# Reading an Antibody Interface on a DUF2255 Family Protein, Edit by Edit

Target, a DUF2255 family protein from Hamadaea: MLHRFTERQVCELRFRARRSGREVVLPVMYAQHDGTVVILVGRSDRKRWWRTFTRPRRVEVSLNGTACEGTGRVVRPGTPTRAVAARIYGSRFPHVRVGDDPMVVIDLDPAP

Starting antibody Fv, heavy then light variable domain: VH: QVQLQQSGPELEKPGASVKISCKASGYTSTSDFINWVKQSHGKSLEWIGLINLKTGEKSYNQKFRGKATLTVDKSSSTAYMDLLSLTSEDSAVYFCARADYDSNKEAYWGSGTPVTVSS VL: DIELTQSPAIMSASPGEKVTMTCSASSSVPFVHWYQQKSGTSPKRWIYDTSNLASGVPGRFSGSGSGNSYSLTISSVEAEDDATYYCQQDVSFPFTFGSGTKVEIK

Backbone model:
């Protein structure tokens, strides 16, 4: 479990798994621009959590100790939304090539 | 070496349509998009939209919805833009520009297609 | 839409002078790109991700900034720098360009 108060490159996701309905909590590396959080799923063939987001799903994101709610979804390679997600992610992690790895985009709810 | 070849200048009457082509050479991937940009009188640059050469997925600037239609021929790696119902305000140079969105390093522009709408 | 406002619209400089132009974004962006366009030609990517020089761009060019404010600087202008320079954002649809800064070398 990643220690959340000092890790600015990591957020914590909290959501319910599609099939089981169980709560999933995991840390991920992320990049952000305004209300958009982008996540690259490395080694996606070894992970199943991102498959919950093949359809839009509610998710809680803990950013620097502050819980925010939003809607997460997988963005497919070759779509305009994926192009922007890759730009945002690459601005924070400039030596990472996104390739065809899955990306999850979370649109945070507007602040009250 | 030329990466994008655009079709030649167009002279049309009001109300006509034109189809502009942009052929990409070299290797492309799912992260490569063709952007279309309008330049009036060599001053302002307006983004029209983009289209993916491999998937045909596209996004338009709302200002150009109904004016521009973007398509691709995937087999020839050629992007097309149709301009509809031409008016004198459509007179401009139209550029295509290739950007690889997996990397910010390079963006290549075509030489531009001048479109002149008489009267 | 994110409006990019460039200043000045036109400037004159003599060879050897330092020039700086700015690009202000109406909403914060993580970076901008800069293009050089010479009369009668297509734009060329000149600086990407705020500060990285594109291939073949002379070292006298630099870019900086963050958030809402970005700049392009030429440390010692040369005659070949006579061109219009545009900033661009490509992180929020619709993508937008600045209105341009025309640099005239005297």
């Amino acid at each position: 479990m990643l220690h959340r108060f000092t890790e600015r490159q990591v957020c914590e996701l909290r959501f319910r798994a599609r099939r089981s309905g169980r709560e999933v909590v995991l840390p991920v590396m992320y990049a952000q621009h305004d209300g958009t959080v982008v996540i690259l799923v490395g080694r996606s063939d070894r992970k199943r959590w991102w498959r919950t987001f093949t359809r839009p799903r509610r998710v809680e994101v803990s950013l620097n100790g502050t819980a925010c709610e939003g809607t997460g979804r997988v963005v497919r390679p070759g779509t305009p939304t994926r192009a922007v997600a890759a730009r945002i992610y690459g601005s924070r992690f400039p030596h990472v090539r996104v390739g065809d790895d899955p990306m999850v985009v979370i649109d945070l709810d507007p602040a009250p | 070496q030329v990466q994008l070849q655009q079709s030649g200048p167009e002279l049309e009457k009001p109300g006509a349509s034109v189809k502009i082509s942009c052929k990409a050479s070299g290797y492309t991937s799912t992260s490569d998009f063709i952007n279309w940009v309008k330049q009036s009188h060599g001053k302002s640059l307006e983004w029209i939209g983009l289209i993916n050469l491999k998937t045909g997925e596209k996004s338009y600037n709302q200002k150009f919805r109904g004016k521009a239609t973007l398509t691709v021929d995937k087999s020839s790696s050629t992007a097309y833009m149709d301009l509809l119902s031409l008016t004198s305000e459509d007179s401009a140079v139209y550029f295509c520009a290739r950007a690889d969105y997996d990397s910010n390093k390079e963006a290549y522009w075509g030489s531009g297609t001048p479109v002149t709408v008489s009267s | 839409d994110i409006e990019l406002t460039q200043s000045p619209a036109i400037m004159s400089a003599s060879p050897g002078e330092k020039v700086t132009m700015t690009c202000s974004a109406s909403s914060s962006v993580p970076f901008v790109h800069w293009y050089q366009q010479k009369s009668g030609t297509s734009p060329k990517r000149w600086i990407y991700d705020t500060s990285n020089l594109a291939s073949g761009v002379p070292g006298r060019f630099s870019g900086s900034g963050s958030g809402n404010s970005y700049s392009l600087t030429i440390s010692s202008v040369e005659a070949e720098d006579d061109a219009t320079y545009y900033c661009q954002q490509d992180v929020s649809f619709p993508f937008t360009f600045g209105s341009g800064t025309k640099v005239e070398i005297k």

Residues are numbered sequentially along each chain shown. The structures and outcomes here all come from a structure prediction model; none was measured.

The predicted site on the target centers on a helical stretch containing Pro80, Thr81, Ala83, Val84, Ala86, Arg87, Ile88 and Ser91. Beside it lie a loop at Arg76 to Thr79, a second loop at Val98 to Asp100, and the His33/Asp34 region. The surface is mixed: small and nonpolar around Gly78, Pro80, Ala83 and Val84, positively charged at Arg87.

In the starting model, heavy Phe33 and Leu50 and light Phe93 cover the nonpolar part. Light Asp90 forms a salt bridge with target Arg87, heavy Asp102 forms one with target Arg97, and heavy Thr30 and Thr55 hydrogen-bond at target Gly78. This design is the first reference. Each trial edits the current reference, and an edited design replaces it only if it is predicted to do better.

## Trial 1: heavy Asn52Lys/Asp102Ser/Ser103Leu, light Phe95Ile

This four-part edit is strongly disfavored by the calculation, and the reference stays. In the reference, heavy Asp102 in CDR-H3 pairs with target Arg97 and its side chain hydrogen-bonds to the backbone of Val98 and Gly99. Neighboring Ser103 offers a backbone hydrogen bond to Arg87, while heavy Asn52 touches Gly78 and light Phe95 touches Val84. The edited design has no reliable placement, so its contacts can't be read. One plausible factor is that serine is too short to replace the reach of Asp102.

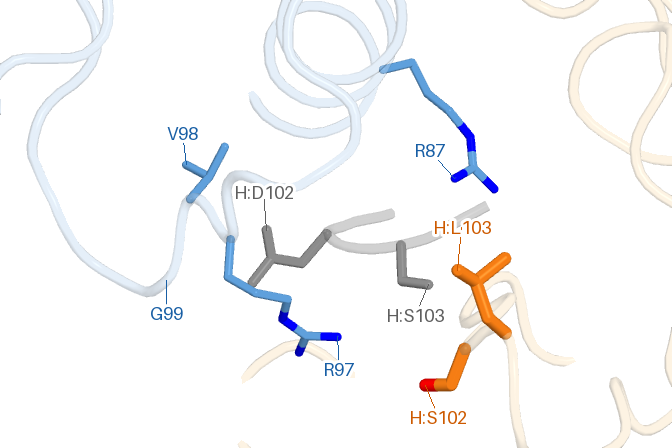
Heavy Asp102Ser/Ser103Leu laid onto the earlier design's pose, with the old side chains in gray, the new ones in orange and target Arg87, Arg97, Val98 and Gly99 in blue. Dashes in these pictures mark polar contacts in a single prediction; the text goes by what most predictions agree on, which may be fewer bonds.

## Trial 2: heavy Leu50Ala/Ser103Thr/Asn104Gln, light Ser28Tyr

The calculation predicts this combination to be severely damaging, so the reference is unchanged. Heavy Leu50 in CDR-H2 rests on target Pro80. In CDR-H3, Asn104 hydrogen-bonds to and packs against Arg87, next to the backbone bond from Ser103. Light Ser28 in CDR-L1 uses its backbone to bond with target His33. The model can't position the edited binder with confidence. Alanine probably leaves Pro80 poorly covered, but four simultaneous edits prevent any firm assignment.

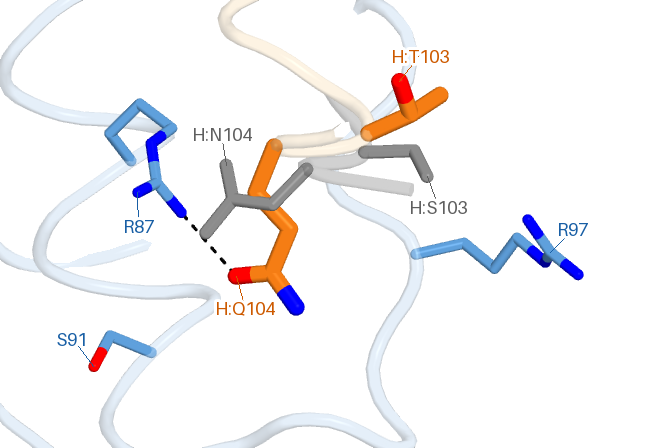
Heavy Asn104Gln/Ser103Thr near target Arg87, Ser91 and Arg97.

## Trial 3: heavy Phe33Arg/Ser59Arg/Asp100His, light Phe93Tyr

Predicted to bind far more weakly, this design is set aside. Heavy Phe33 in CDR-H1 lies against target Gly78, Thr79, Pro80 and Ala83, and light Phe93 in CDR-L3 covers Pro80 and Val84. Heavy Ser59 also meets Pro80, while Asp100 only grazes Arg87. No dependable arrangement emerges after the edits. Swapping the Phe33 ring for a charged arginine on this largely nonpolar patch is a likely contributor, though not an isolated one.

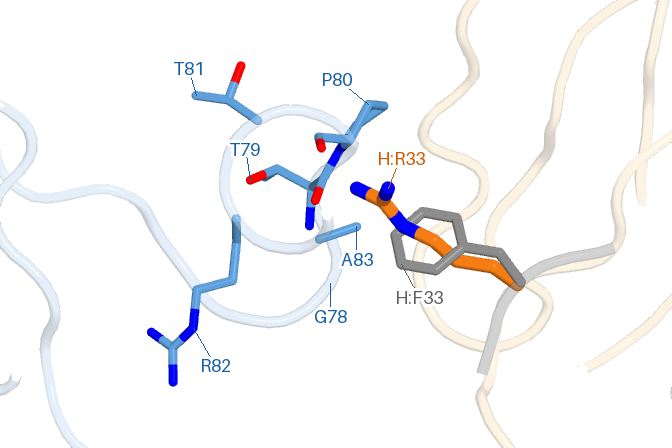
Heavy Phe33Arg laid onto the earlier design's pose, near target Gly78, Thr79, Pro80, Thr81, Arg82 and Ala83.

## Trial 4: heavy Leu50Tyr, light Ser28Asp

Again the calculation strongly disfavors the edit, and the reference holds. Heavy Leu50 packs against target Pro80, and light Ser28 makes its backbone hydrogen bond to target His33. With tyrosine and aspartate in their places, the predicted pose is too uncertain to interpret. Tyrosine is larger and more polar than leucine, which may suit the space over Pro80 less well; the light-chain edit could matter equally.

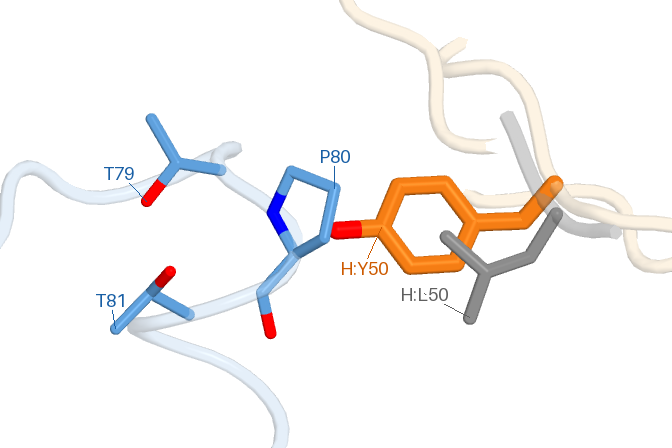
Heavy Leu50Tyr laid onto the earlier design's pose, near target Thr79, Pro80 and Thr81.

## Trial 5: heavy Asp102Val, light Val29Pro

This pair is predicted to be damaging, and the reference remains in place. Here the model does give contacts to compare. Heavy Asp102 loses its salt bridge with target Arg97 and its hydrogen bonds to the backbone of Val98 and Gly99; Val102 holds nothing steadily. Elsewhere, heavy Thr30 loses its hydrogen bond to target Asp100. Light residue 29 grazes target His33 both before and after. The likely reason is that valine's side chain cannot hydrogen-bond.

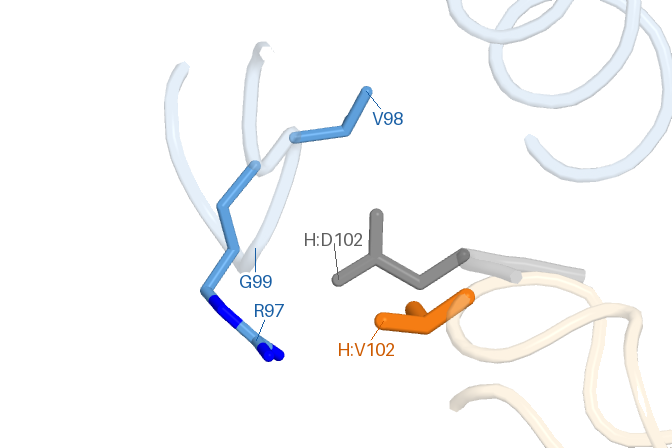
Heavy Asp102Val near target Arg97, Val98 and Gly99.

## Trial 6: heavy Glu57Asp/Tyr101Pro

The double edit is disfavored by the calculation and is not carried forward. Heavy Tyr101 in CDR-H3 packs against target Ala83 and Arg87, whereas Pro101 has no lasting contact. Asp57 in CDR-H2 keeps Gly78 but gives up Thr79. Heavy Asn52 gains a hydrogen bond to the Gly78 backbone and light Phe95 reaches Arg87, yet heavy Thr55 stops packing on Gly78 and Asp102 loses its contacts with Val98. Proline, smaller and without an aromatic ring, probably can't fill the place of Tyr101.

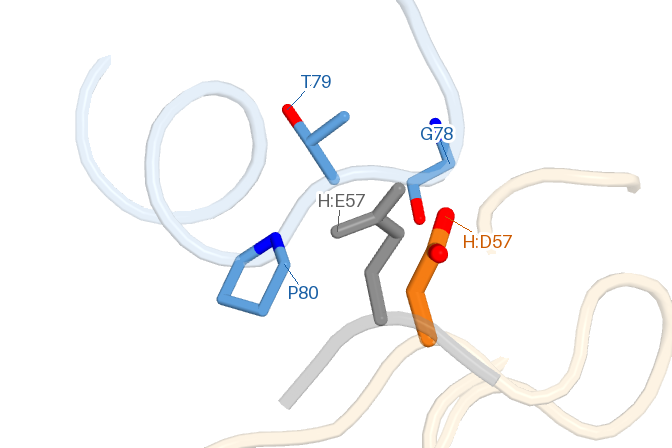
Heavy Glu57Asp near target Gly78, Thr79 and Pro80.

## Trial 7: heavy Asn52Met/Asp100Ile/Ser103Lys, light Phe93Ser

Much weaker binding is predicted, leaving the reference as it was. Light Phe93 normally covers target Pro80 and Val84, heavy Asn52 sits on Gly78, and heavy Ser103 contributes a backbone hydrogen bond to Arg87. Heavy Asp100 has only slight contact with Arg87. The edited complex is not resolved well enough to list replacements. Serine is small and polar, so it likely leaves the nonpolar Pro80/Val84 patch exposed; the three heavy-chain edits may add to the loss.

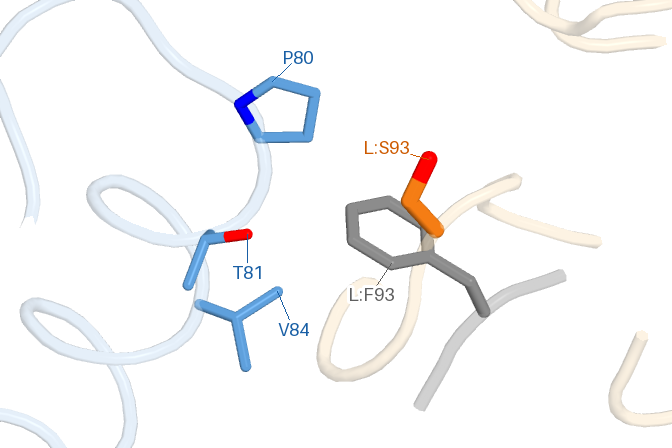
Light Phe93Ser near target Pro80, Thr81 and Val84.

## Trial 8: heavy Lys58Val, light Asp90Leu

The calculation finds this pair highly damaging, and the reference carries on. Light Asp90 in CDR-L3 both packs against target Arg87 and forms a salt bridge with it. Heavy Lys58 in CDR-H2 has only marginal contact with Pro80. After the edits, the binder's position is uncertain. Leucine has no charge to pair with Arg87, which makes the light-chain edit the likelier problem, though the trial does not separate the two.

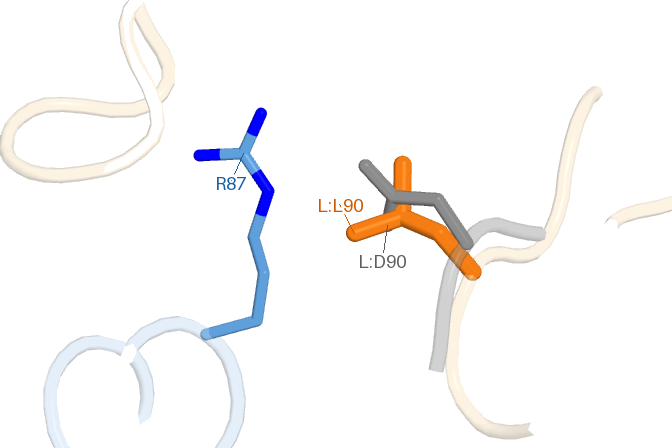
Light Asp90Leu laid onto the earlier design's pose, near target Arg87.

## Trial 9: heavy Asp100Leu, light Pro30Leu/Asp90Ser/Phe93Tyr

Heavily disfavored by the calculation, this set leaves the reference untouched. Three of the edits fall in the light chain, where Pro30 packs against target His33, Asp90 pairs with Arg87, and Phe93 covers Pro80 and Val84. Heavy Asp100 just reaches Arg87. The model offers no trustworthy new interface. Serine, like leucine in the previous trial, lacks the negative charge that faces Arg87, a reasonable but unisolated explanation.

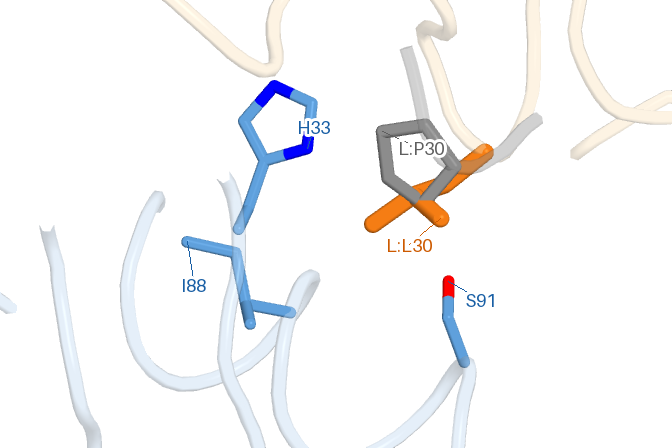
Light Pro30Leu near target His33, Ile88 and Ser91.

## Trial 10: heavy Thr30His/Asp102Leu/Asn104Tyr, light Val91Trp

Binding is predicted to be far weaker, and the reference does not move. Heavy Thr30 bonds backbone to backbone with target Gly78 and also hydrogen-bonds to Asp100. Heavy Asp102 engages Arg97, Val98 and Gly99, and Asn104 engages Arg87. Light Val91 has a faint contact with His33 and Val84. None of these can be followed into the edited design, whose pose is unsettled. Leucine cannot supply the side-chain hydrogen bonds of Asp102, which may be part of the cause.

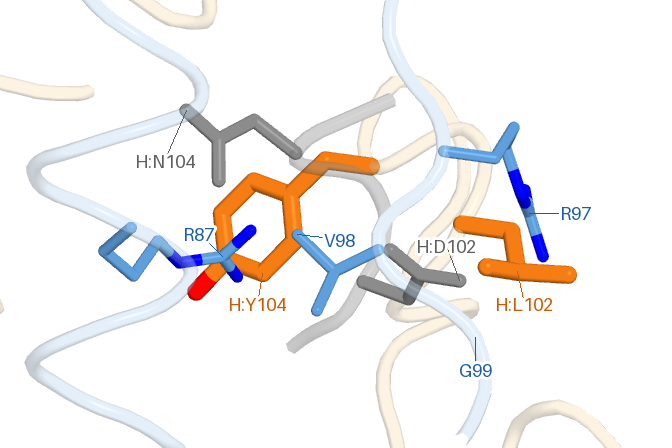
Heavy Asp102Leu/Asn104Tyr laid onto the earlier design's pose, near target Arg87, Arg97, Val98 and Gly99.

## Trial 11: heavy Tyr101Glu, light His33Gln

This edit is predicted to bind more weakly, so the reference is kept. Glu101 still packs against target Ala83 but no longer against Arg87. Light His33 in CDR-L1 grazed Arg87, and Gln33 has no stable contact. Heavy Asp102 also loses its packing on Val98 and its hydrogen bond to that residue's backbone. Although glutamate's charge is opposite to arginine's, no salt bridge appears; the missing aromatic surface of Tyr101 is a plausible reason for the loss.

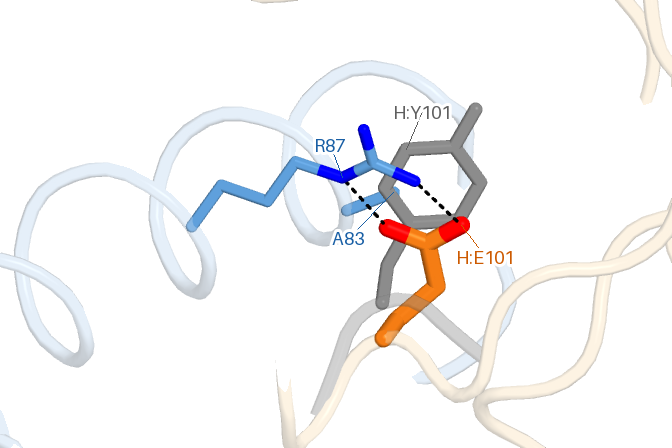
Heavy Tyr101Glu near target Ala83 and Arg87.

## Trial 12: heavy Phe33Leu, light Pro30Glu

The calculation comes down strongly against this pair, and the reference survives. Heavy Phe33 spans target Gly78, Thr79, Pro80 and Ala83, while light Pro30 sits against target His33. No firm pose is available for the edited design. Leucine is nonpolar like phenylalanine but smaller and without a ring, so it probably covers less of this patch. The charge introduced at light position 30 is an alternative cause.

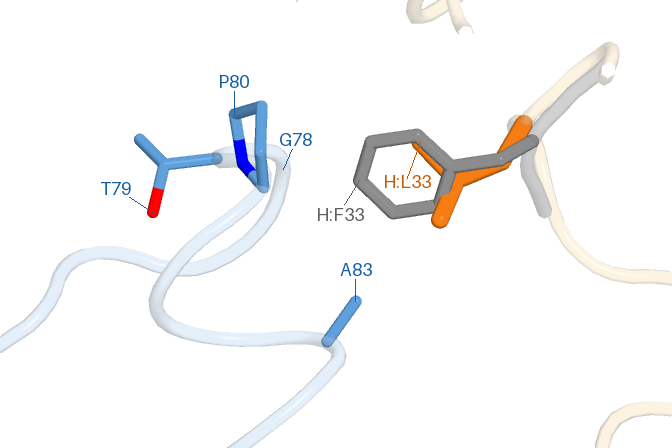
Heavy Phe33Leu laid onto the earlier design's pose, near target Gly78, Thr79, Pro80 and Ala83.

## Trial 13: heavy Glu57Asp, light Val91Ile

This pair is favored by the calculation and becomes the new reference. Light Ile91 in CDR-L3 packs against target Val84 and Ile88, where Val91 had only brushed His33 and Val84. Heavy Asp57 keeps the contacts of Glu57 with Gly78 and Thr79. There are costs: heavy Thr55 no longer packs on Gly78, nor Asn104 on Arg87. The slightly larger nonpolar side chain of isoleucine is a likely source of the gain, although the edits are not tested apart.

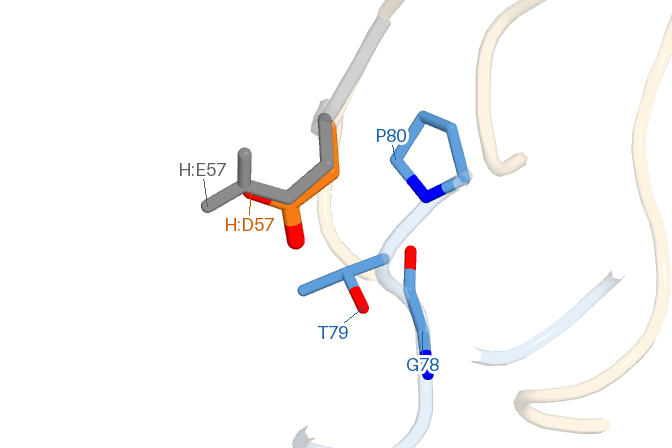
Heavy Glu57Asp near target Gly78, Thr79 and Pro80.

## Trial 14: heavy Asp102Asn/Ser103Asn/Asn104Pro, light Ser92Lys

Predicted to be advantageous, all four edits enter the reference. Heavy Asn102 keeps a side-chain hydrogen bond to the backbone of target Gly99 but loses the one to Val98, along with packing on Arg97 and Val98. Pro104 packs against Arg87 where Asn104 had hydrogen-bonded to it. Asn103 has no steady contact, and light Lys92 comes just within reach of Asp34. The contacts do not clearly account for the improvement; lysine's attraction to the oppositely charged Asp34 may help.

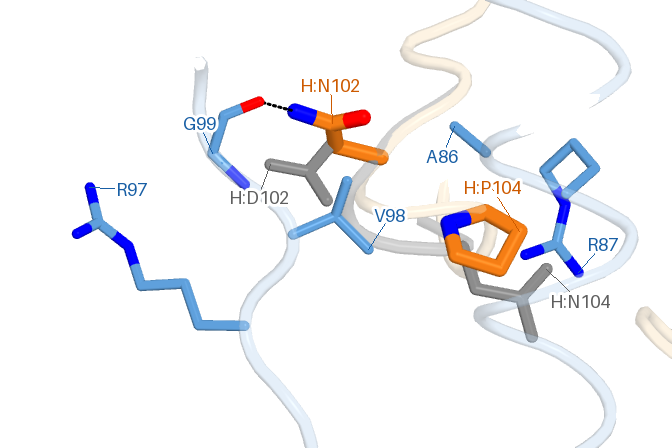
Heavy Asp102Asn/Asn104Pro near target Ala86, Arg87, Arg97, Val98 and Gly99.

## Trial 15: heavy Thr30Tyr, light Phe31Val

The calculation predicts tighter binding, and this design takes over as the reference. Heavy Tyr30 in CDR-H1 packs on target Pro77 and Gly78 and makes a backbone-to-backbone hydrogen bond with Gly78; Thr30 had only loose contact there. Light Val31 keeps Ser91 but gives up Arg87, to which light His33 now hydrogen-bonds. Heavy Thr55 regains packing on Gly78, while Asn52 loses its bond to that backbone. Light Pro30 shifts from target His33 to Ser91. Tyrosine's larger aromatic surface plausibly helps, but the light-chain edit may share the effect.

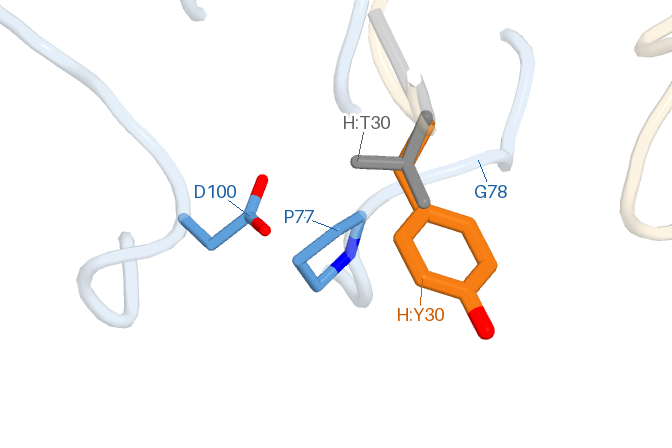
Heavy Thr30Tyr near target Pro77, Gly78 and Asp100.

## Trial 16: heavy Tyr30Asn/Lys58Leu, light Val31Tyr/Asp49Leu

This set is disfavored by the calculation, and the reference stands. Heavy Asn30 keeps the backbone bond with target Gly78 and gains contacts with Asp100, but loses packing on Pro77. Light Tyr31 reaches Arg87 as well as Ser91. Light Leu49 in CDR-L2 packs on Ser91, replacing the salt bridge Asp49 had with Arg87. Position 58 hardly changes. Several contacts are gained, including a heavy Asp57 salt bridge with Arg76, so the count of interactions does not explain the result; the lost charge pairing at Arg87 may.

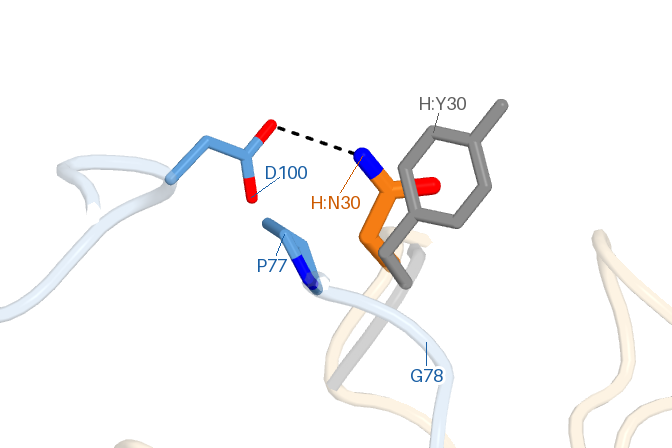
Heavy Tyr30Asn near target Pro77, Gly78 and Asp100.

## Trial 17: heavy Leu50Phe/Tyr101Asp

The double edit is predicted to be damaging and is not adopted. Phe50 keeps target Pro80 and adds Ala83, yet Asp101 loses both Ala83 and Arg87, and heavy Asn102 no longer packs on Val98. Aspartate is much smaller than tyrosine and has no ring, so it likely fails to span the same surface, whatever its charge might offer Arg87.

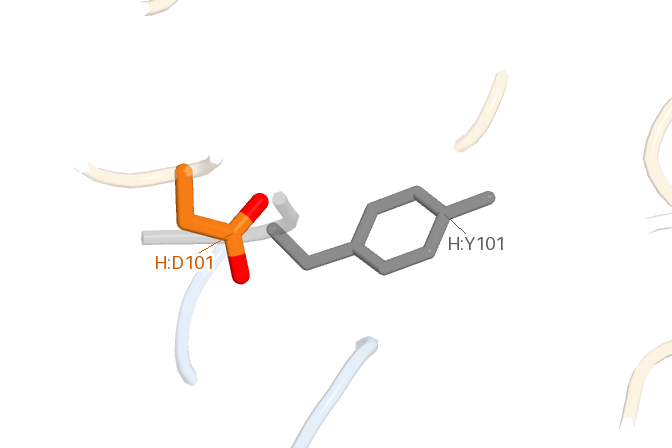
Heavy Tyr101Asp, with the old binder laid onto the new pose; no target residue is close enough to be drawn.

## The final design

The best design overall is the one from Trial 15, which carries the edits of Trials 13, 14 and 15. It is predicted to bind much more tightly than the start, with a confidently modelled interface.

Final antibody Fv, heavy then light variable domain: VH: QVQLQQSGPELEKPGASVKISCKASGYTSYSDFINWVKQSHGKSLEWIGLINLKTGDKSYNQKFRGKATLTVDKSSSTAYMDLLSLTSEDSAVYFCARADYNNPKEAYWGSGTPVTVSS VL: DIELTQSPAIMSASPGEKVTMTCSASSSVPVVHWYQQKSGTSPKRWIYDTSNLASGVPGRFSGSGSGNSYSLTISSVEAEDDATYYCQQDIKFPFTFGSGTKVEIK

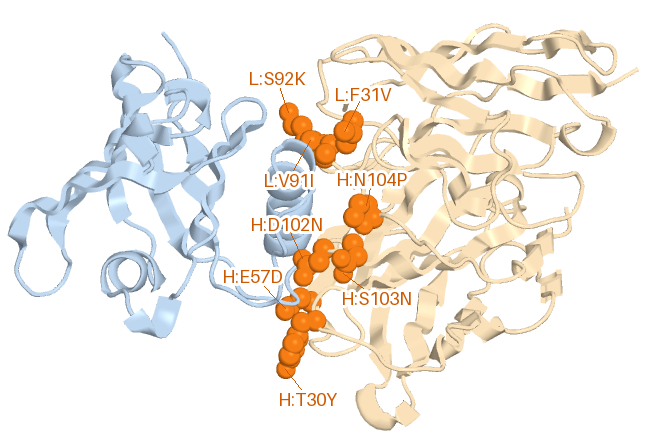
The whole final complex, with the target in pale blue, the binder in pale orange and the side chains that differ from the start as orange spheres.

## What this target wants from a binder

The predictions favor nonpolar, mostly aromatic cover over target Gly78, Pro80, Ala83 and Val84. Heavy Phe33, heavy Leu50 and light Phe93 provide it, and every replacement tried at these positions falls in a losing design. The partner edits leave some doubt, especially for Leu50Phe, which adds a contact.

Target Arg87 calls for negative charge from the light chain and a broad side chain from the heavy chain. Light Asp90 and Asp49 form salt bridges with it, and designs that remove either do worse. Heavy Tyr101 packs beside it, and proline, glutamate and aspartate all appear in weaker designs there. Acidity alone is therefore a poor substitute for the tyrosine.

At the Val98/Gly99 loop, heavy position 102 seems to need a side chain that can hydrogen-bond and has enough reach. Aspartate and asparagine both appear in successful references, while serine, valine and leucine appear only in losing sets.

At the edges, heavy Tyr30 suits Pro77 and Gly78, light Ile91 adds modest nonpolar contact, and light Lys92 forms a salt bridge with Asp34 in the final model. Each arrived with other edits, so its own share is unproven. Heavy Glu57Asp appears in both a losing and a winning pair, which suggests it is tolerated rather than decisive.

The predictions advise against shrinking the aromatic residues, placing charge on the nonpolar patch, or removing the acidic partners of Arg87. Whether the final design truly binds remains a question for experiment.